# Designing a minibinder for a Sulfurovum acetyltransferase

The starting design is a 94-residue minibinder that meets its target, ribosomal-protein-alanine acetyltransferase from Sulfurovum, through two helices and nearby loops.

Target: MIIRATQEHLNALVALENSLFPKDDFPLSRGSFSYHIKKNDLFVFMHEGEVAGYILWLKRKTYYRLYSLGVSAQCRGRGVAQMLLAYSFGLLKSPSYTLEVKMTNQRAISLYEKFGFRKQKILKNYYPNNRDGYLMRKQENDEIKKL

Starting design: MSKKEKKEKREKIARQFVGQFMRFVEDLEDEKAKKAKKAFKKMIKNYRKYVETDDKKYLKKAKKYYRKLMKRIKEVFEGLVDENFFGYTEEEMD

Here is the predicted structure of the unmutated complex.
Amino acid sequence: MIIRATQEHLNALVALENSLFPKDDFPLSRGSFSYHIKKNDLFVFMHEGEVAGYILWLKRKTYYRLYSLGVSAQCRGRGVAQMLLAYSFGLLKSPSYTLEVKMTNQRAISLYEKFGFRKQKILKNYYPNNRDGYLMRKQENDEIKKL
Amino acid sequence: MSKKEKKEKREKIARQFVGQFMRFVEDLEDEKAKKAKKAFKKMIKNYRKYVETDDKKYLKKAKKYYRKLMKRIKEVFEGLVDENFFGYTEEEMD
Repeated sequence: MIIRATQEHLNALVALENSLFPKDDFPLSRGSFSYHIKKNDLFVFMHEGEVAGYILWLKRKTYYRLYSLGVSAQCRGRGVAQMLLAYSFGLLKSPSYTLEVKMTNQRAISLYEKFGFRKQKILKNYYPNNRDGYLMRKQENDEIKKL
Repeated sequence: MSKKEKKEKREKIARQFVGQFMRFVEDLEDEKAKKAKKAFKKMIKNYRKYVETDDKKYLKKAKKYYRKLMKRIKEVFEGLVDENFFGYTEEEMD
């Protein structure tokens, strides 16, 4: 079940985030989650009463930016990331969507390509330890306007 | 630590400051974030001069703006921010 995050989810989001990302990957802080619950689009995937995943989007005039996406180890391989993305595209309408991803994260890149994201450019030294990333973009088709 | 090793360490720190800024702050548009962006620009300008020159006058200026930056970030995120939000603490800048 996917729902919009509230401040009641804050402790669980922080616990999940710290279980997923080592300090060297700079997990989102408690303050960051609290801010984005109030200001942006943060959704949680609930499994057996627990937060098992989340997706966070920032809205701009002409695009949404996927700011962060995390899925618990216990729910990995169950399509939770896919469900969070599909849920997001059903609610958050925009001419385009962007994200950044580590160049070496082929599993995430493949997932995003299935949803229509394409690599736009290389982000040199974007991630910790000077690792490169891709900027990826999903562009909505003008065919919807014709209908 | 050699002069070359010090410069390489500080270049890594500078790159990490920029990376964290671009990932988490640059795309924010509210008024409090605008002030944080101004503080970051002054901080990184002076820190890069410190990296280039090893002149502690620039480190002192960079640390001043780092403290202003962290104050503004805590205002944006309402005080729930780790001291290493930009990848390194003020103490690690030397």

In binder helix 1, Gln20 and Phe24 lie against the target's Phe26. The following loop pairs Asp27 and Glu29 with target Arg60. In helix 3, Val76 and Phe77 rest on target Tyr35, while neighbouring Glu78 forms a salt bridge with target Lys38.

All structures and binding effects here are model predictions, not experimental findings. Each mutant carries substitutions in the binder and is compared with the template, the best design so far.

## 1. What does Q20K do in helix 1?

Result: The mutant is predicted to bind worse, and the template stays. Binder Gln20 rests against target Phe26, whereas the lysine mutant cannot be placed reliably. A positive charge may suit this spot less than a neutral amide.

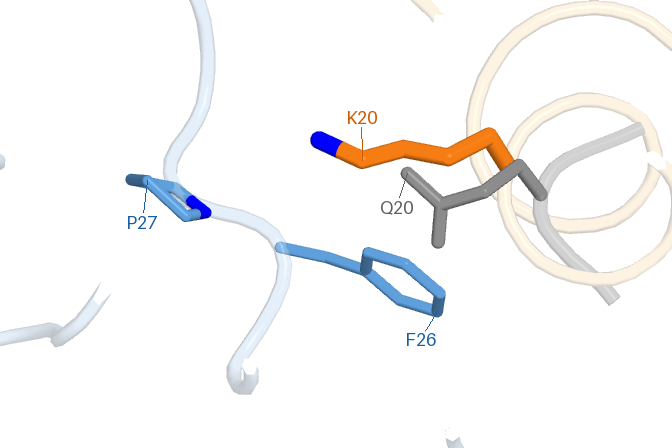
Q20K near target Phe26 and Pro27, with the old side chain gray, the new one orange and target residues blue. Throughout, dashed lines are the polar contacts of just the one model drawn; the text goes by what most predictions agree on, which may be fewer bonds.

## 2. How does F85Y fare in a loop near the C-terminus?

Result: Predicted affinity rises, and F85Y joins the template. Binder Phe85 has no lasting target contact, and tyrosine, with its added hydroxyl, only grazes target Phe26. Binder Asp27 also loses its backbone hydrogen bond to target Arg60, so the contacts do not explain the gain.

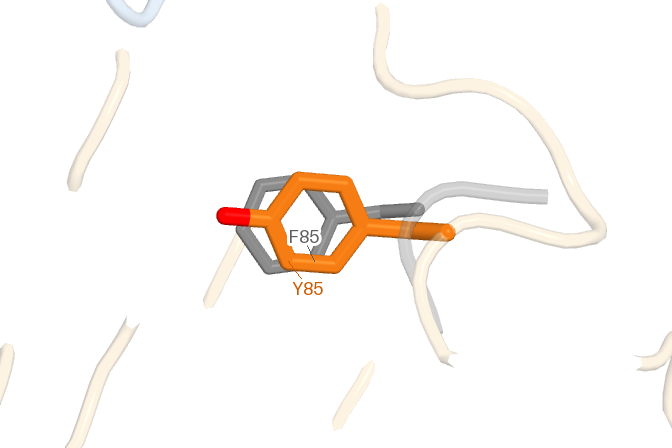
F85Y, with no target residue near enough to draw.

## 3. What follows from pairing Q16N with V76A?

Result: The pair is predicted to be severely damaging and is dropped. Binder Gln16, in helix 1, leans on target Pro128, and Val76, in helix 3, on target Tyr35. With both shortened, no dependable binding mode emerges. Lost packing is a plausible cause, but neither substitution can be singled out.

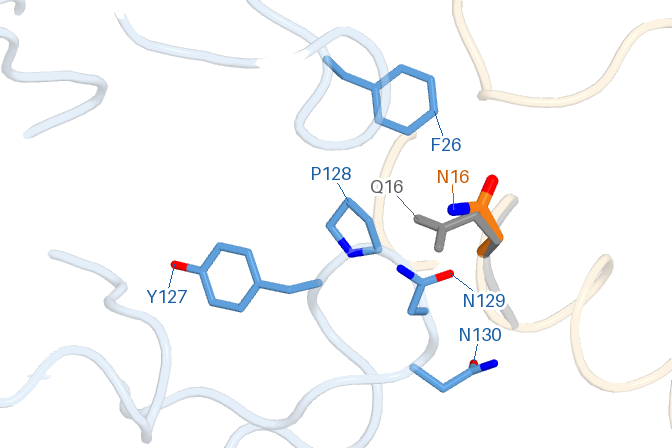
Q16N overlaid on the template's pose, near target Phe26, Tyr127 and Pro128.

## 4. What is the effect of L28R in the loop after helix 1?

Result: Predicted affinity falls sharply, so leucine stays. Binder Leu28 lies against the ring of target Tyr35, while the arginine mutant finds no convincing placement. A long, charged side chain probably fits this hydrophobic contact poorly.

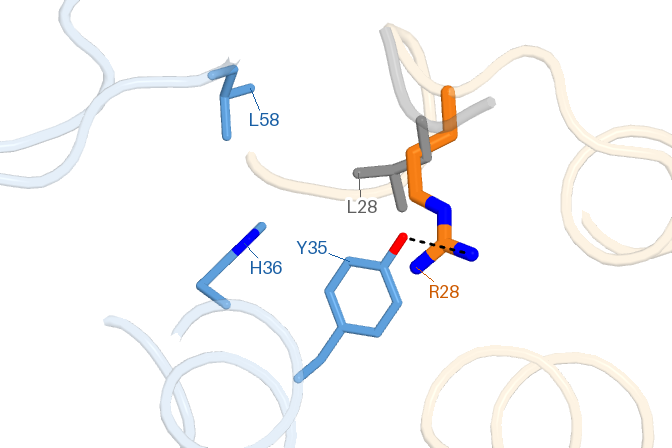
L28R near target Tyr35, His36 and Leu58.

## 5. How do the loop substitutions D30E and E78W act together?

Result: This mutant is predicted to bind much worse and is set aside. In the template, binder Asp30 brushes target Tyr35 and Glu78 pairs with target Lys38. The mutant's position is uncertain. Tryptophan cannot form that salt bridge, which may matter, though the longer acid at 30 could contribute.

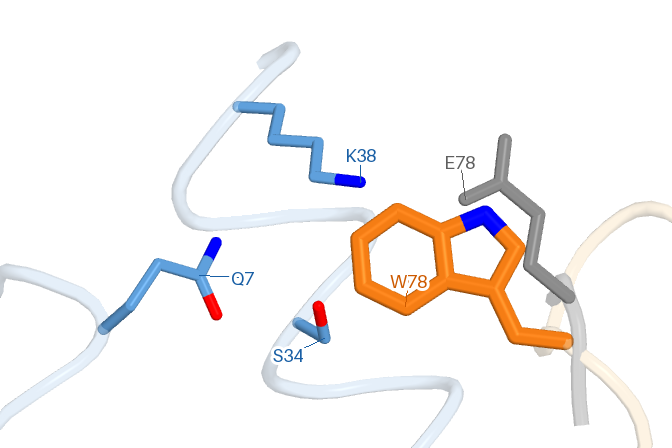
E78W overlaid on the template's pose, near target Ser34 and Lys38.

## 6. What does R15N do in helix 1?

Result: The substitution is predicted to be tolerated, with no clear gain, so the template stands. Like arginine, binder Asn15 hydrogen-bonds to target Asn130, but packing against target Asn125 and Asn130 disappears. Binder Asp27 regains its backbone bond to target Arg60. Arginine's length and charge appear dispensable here.

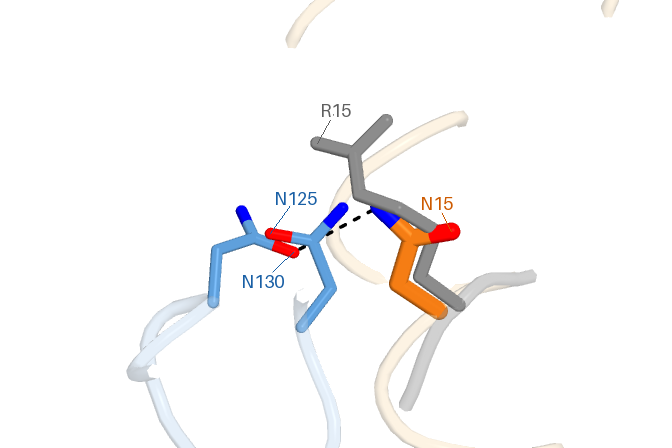
R15N near target Asn125 and Asn130.

## 7. What happens with F77H and E78L at the end of helix 3?

Result: Predicted affinity falls steeply, and neither is kept. Binder Phe77 covers target Gly31, Ser32 and Tyr35, and Glu78 pairs with target Lys38. The mutant has no reliable docking position. Histidine is smaller and more polar than phenylalanine, and leucine has no charge, so either could be responsible.

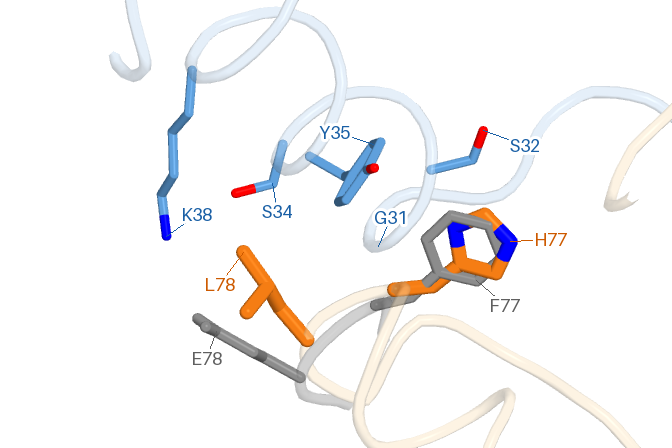
F77H and E78L overlaid on the template's pose, near target Gly31, Ser32, Tyr35 and Lys38.

## 8. How does F77S fare alone?

Result: The mutant is predicted to bind far worse and is discarded. No trustworthy complex forms in the model. Target Gly31 has no side chain, leaving room for a ring to lie close to the helix, and a small, polar serine probably leaves that surface uncovered.

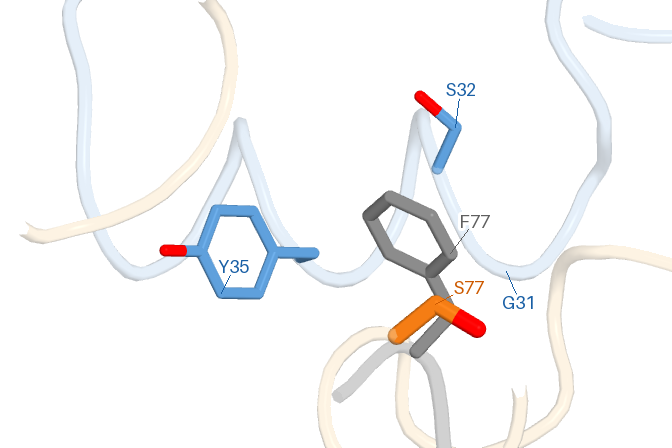
F77S overlaid on the template's pose, near target Gly31, Ser32 and Tyr35.

## 9. What about F77V at the same position?

Result: Valine is predicted to be highly damaging, so binder Phe77 remains. The placement is again uncertain. Hydrophobicity alone seems insufficient: spanning target Gly31, Ser32 and Tyr35 likely takes a large, flat side chain.

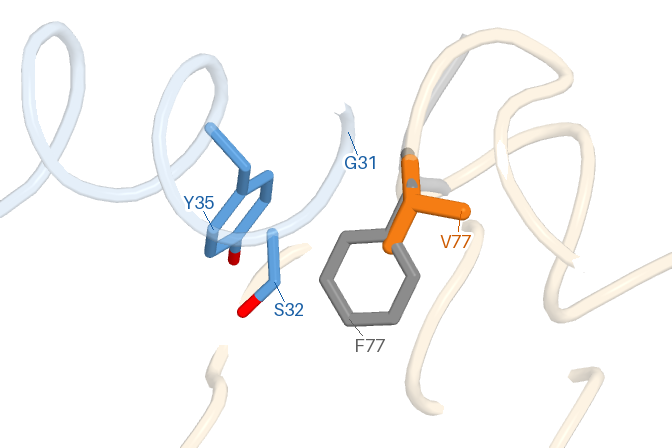
F77V overlaid on the template's pose, near target Gly31, Ser32 and Tyr35.

## 10. What do D27N and L28I do to the loop after helix 1?

Result: Predicted affinity holds roughly level, and the template is unchanged. The binder adopts a different pose. Asp27's salt bridges to target Arg60 and Arg65 give way to hydrogen bonds from Asn27 to target Ser32, His36 and Tyr67, with packing on the last two. Binder Ile28 keeps leucine's contact with target Tyr35. The new contacts may offset the lost charge pairs.

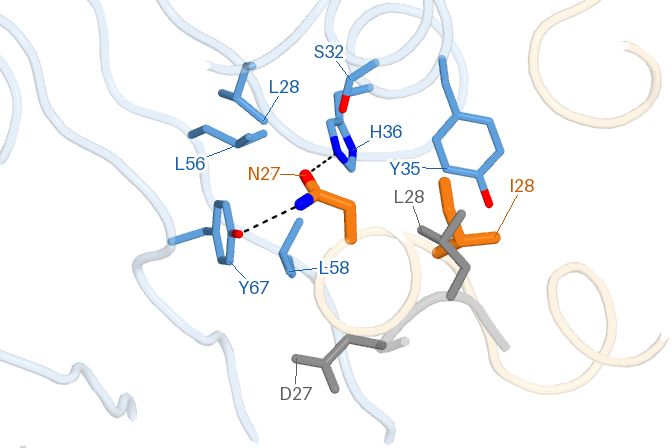
D27N and L28I, with the old binder overlaid on the new pose, near target Ser32, Tyr35, His36 and Tyr67.

## 11. What is the effect of F24I in helix 1?

Result: Predicted affinity falls greatly, and the substitution is not kept. Binder Phe24 nestles against target Phe26, Leu28 and Tyr67, with a backbone hydrogen bond to Tyr67. The isoleucine mutant cannot be positioned with confidence. Its branched side chain may fit poorly while offering no polar interaction in exchange.

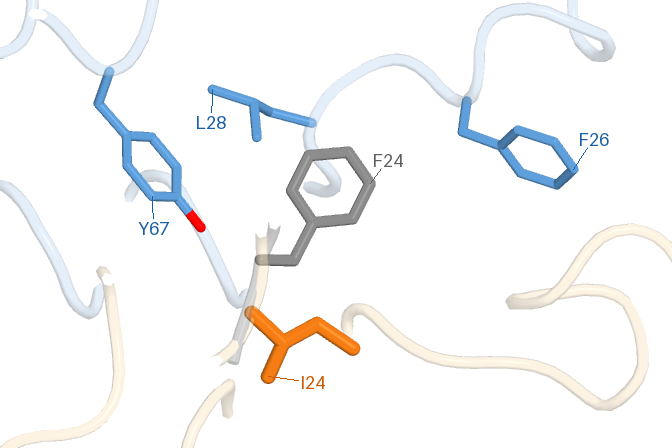
F24I overlaid on the template's pose, near target Phe26, Leu28 and Tyr67.

## 12. How does D27A combine with V76A?

Result: The mutant is predicted to bind worse, so the template stays. In an altered pose, binder Ala27 lacks the salt bridges to target Arg60 and Arg65 and only skims the nearby surface. Binder Ala76 scarcely reaches target Tyr35. Both contacts thin out, and their separate costs are unknown.

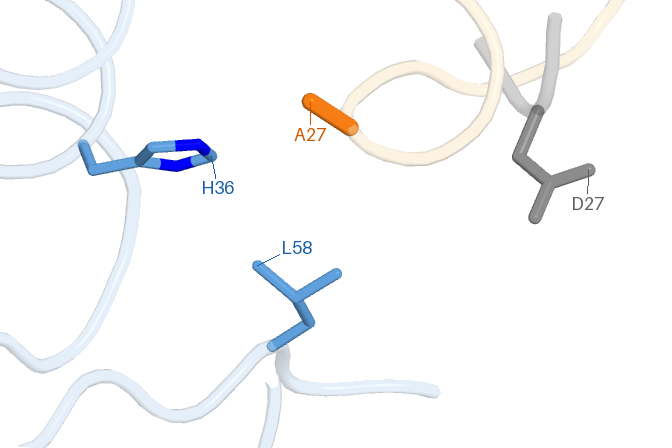
D27A, with the old binder overlaid on the new pose, near target His36 and Leu58.

## 13. What comes of F24D in helix 1 with L80E in the loop after helix 3?

Result: The pair is predicted to be strongly advantageous, and this mutant becomes the template. The pose shifts. Binder Asp24 gives up phenylalanine's contacts with target Phe26, Leu28 and Tyr67 and hydrogen-bonds to the side chain and backbone of target Ser29. Binder Glu80 forms a salt bridge with target Arg30, where leucine had no steady partner.

Binder Gln16 and Gln20 gain hydrogen bonds to the backbone of target Lys23 and Pro27, respectively, and Gln16 replaces Gln20 against target Phe26. Binder Arg15 loses its packing on target Asn125, and Arg23 its backbone bond to target Arg65. The new polar network plausibly outweighs these losses, but neither substitution can be credited alone.

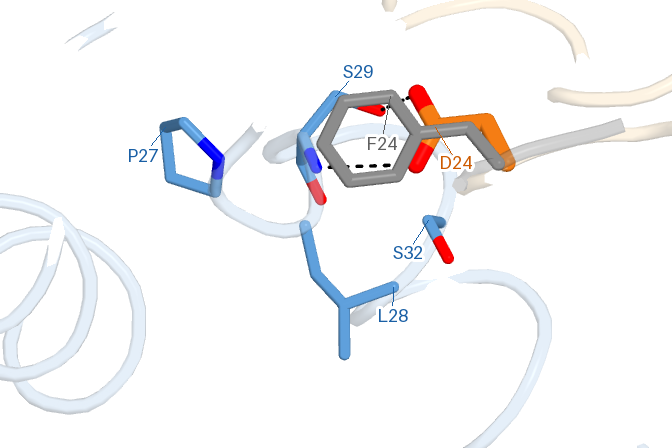
F24D, with the old binder overlaid on the new pose, near target Pro27, Leu28, Ser29 and Ser32.

## 14. What does Q16D do in helix 1?

Result: Predicted affinity is essentially unchanged, and glutamine stays. Binder Asp16 still touches target Phe26 but loses the hydrogen bond and packing with target Lys23, and sits near the like-charged target Asp24. A new salt bridge from binder Lys12 to that aspartate may compensate.

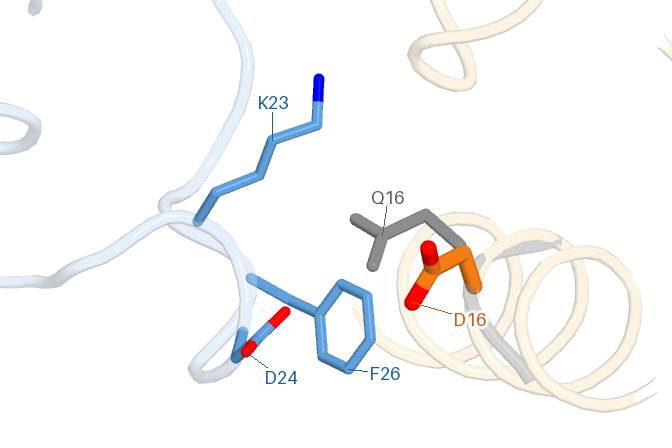
Q16D near target Lys23, Asp24 and Phe26.

## 15. How does E8K fare early in helix 1?

Result: The charge reversal is predicted to be tolerated without benefit and is not adopted. Neither side chain holds a target contact, which probably explains the indifference.

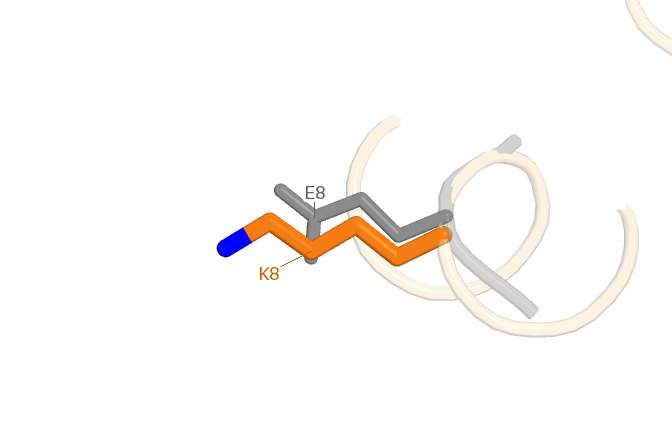
E8K, with no target residue near enough to draw.

## What this target wants

The best design carries F24D, L80E and F85Y. It has a confidently modelled interface and is predicted to bind far better than the starting design.

Final design: MSKKEKKEKREKIARQFVGQFMRDVEDLEDEKAKKAKKAFKKMIKNYRKYVETDDKKYLKKAKKYYRKLMKRIKEVFEGEVDENYFGYTEEEMD

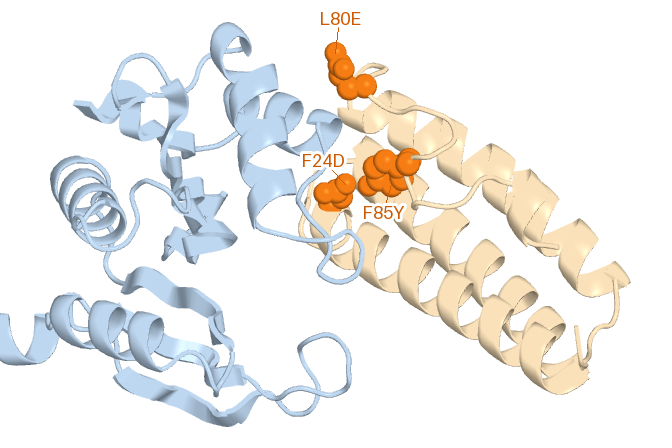
The final complex, with the target pale blue, the binder pale orange and side chains that differ from the start as orange spheres.

The predictions favor hydrophobic cover around target Tyr35: phenylalanine at binder position 77, supported by Val76 and a leucine-like side chain at 28. Around this patch they favor acids, with binder Asp27, Glu29, Glu78 and Glu80 meeting target Arg65, Arg60, Lys38 and Arg30, respectively.

Along helix 1, they favor hydrogen-bonding side chains. Binder Gln16, Gln20 and Arg23 engage the target backbone at Lys23, Pro27 and Phe26, while binder Asp24 bonds to target Ser29. Binder Tyr85 also rests on Ser29 in the final pose. Positions 8 and 15 appear more forgiving.

The predictions argue against shrinking binder Phe77, placing a positive charge at 20 or 28, and putting isoleucine at 24. Removing the acid at 78 or trimming 27 and 76 to alanine also looks risky, though that evidence comes only from paired substitutions.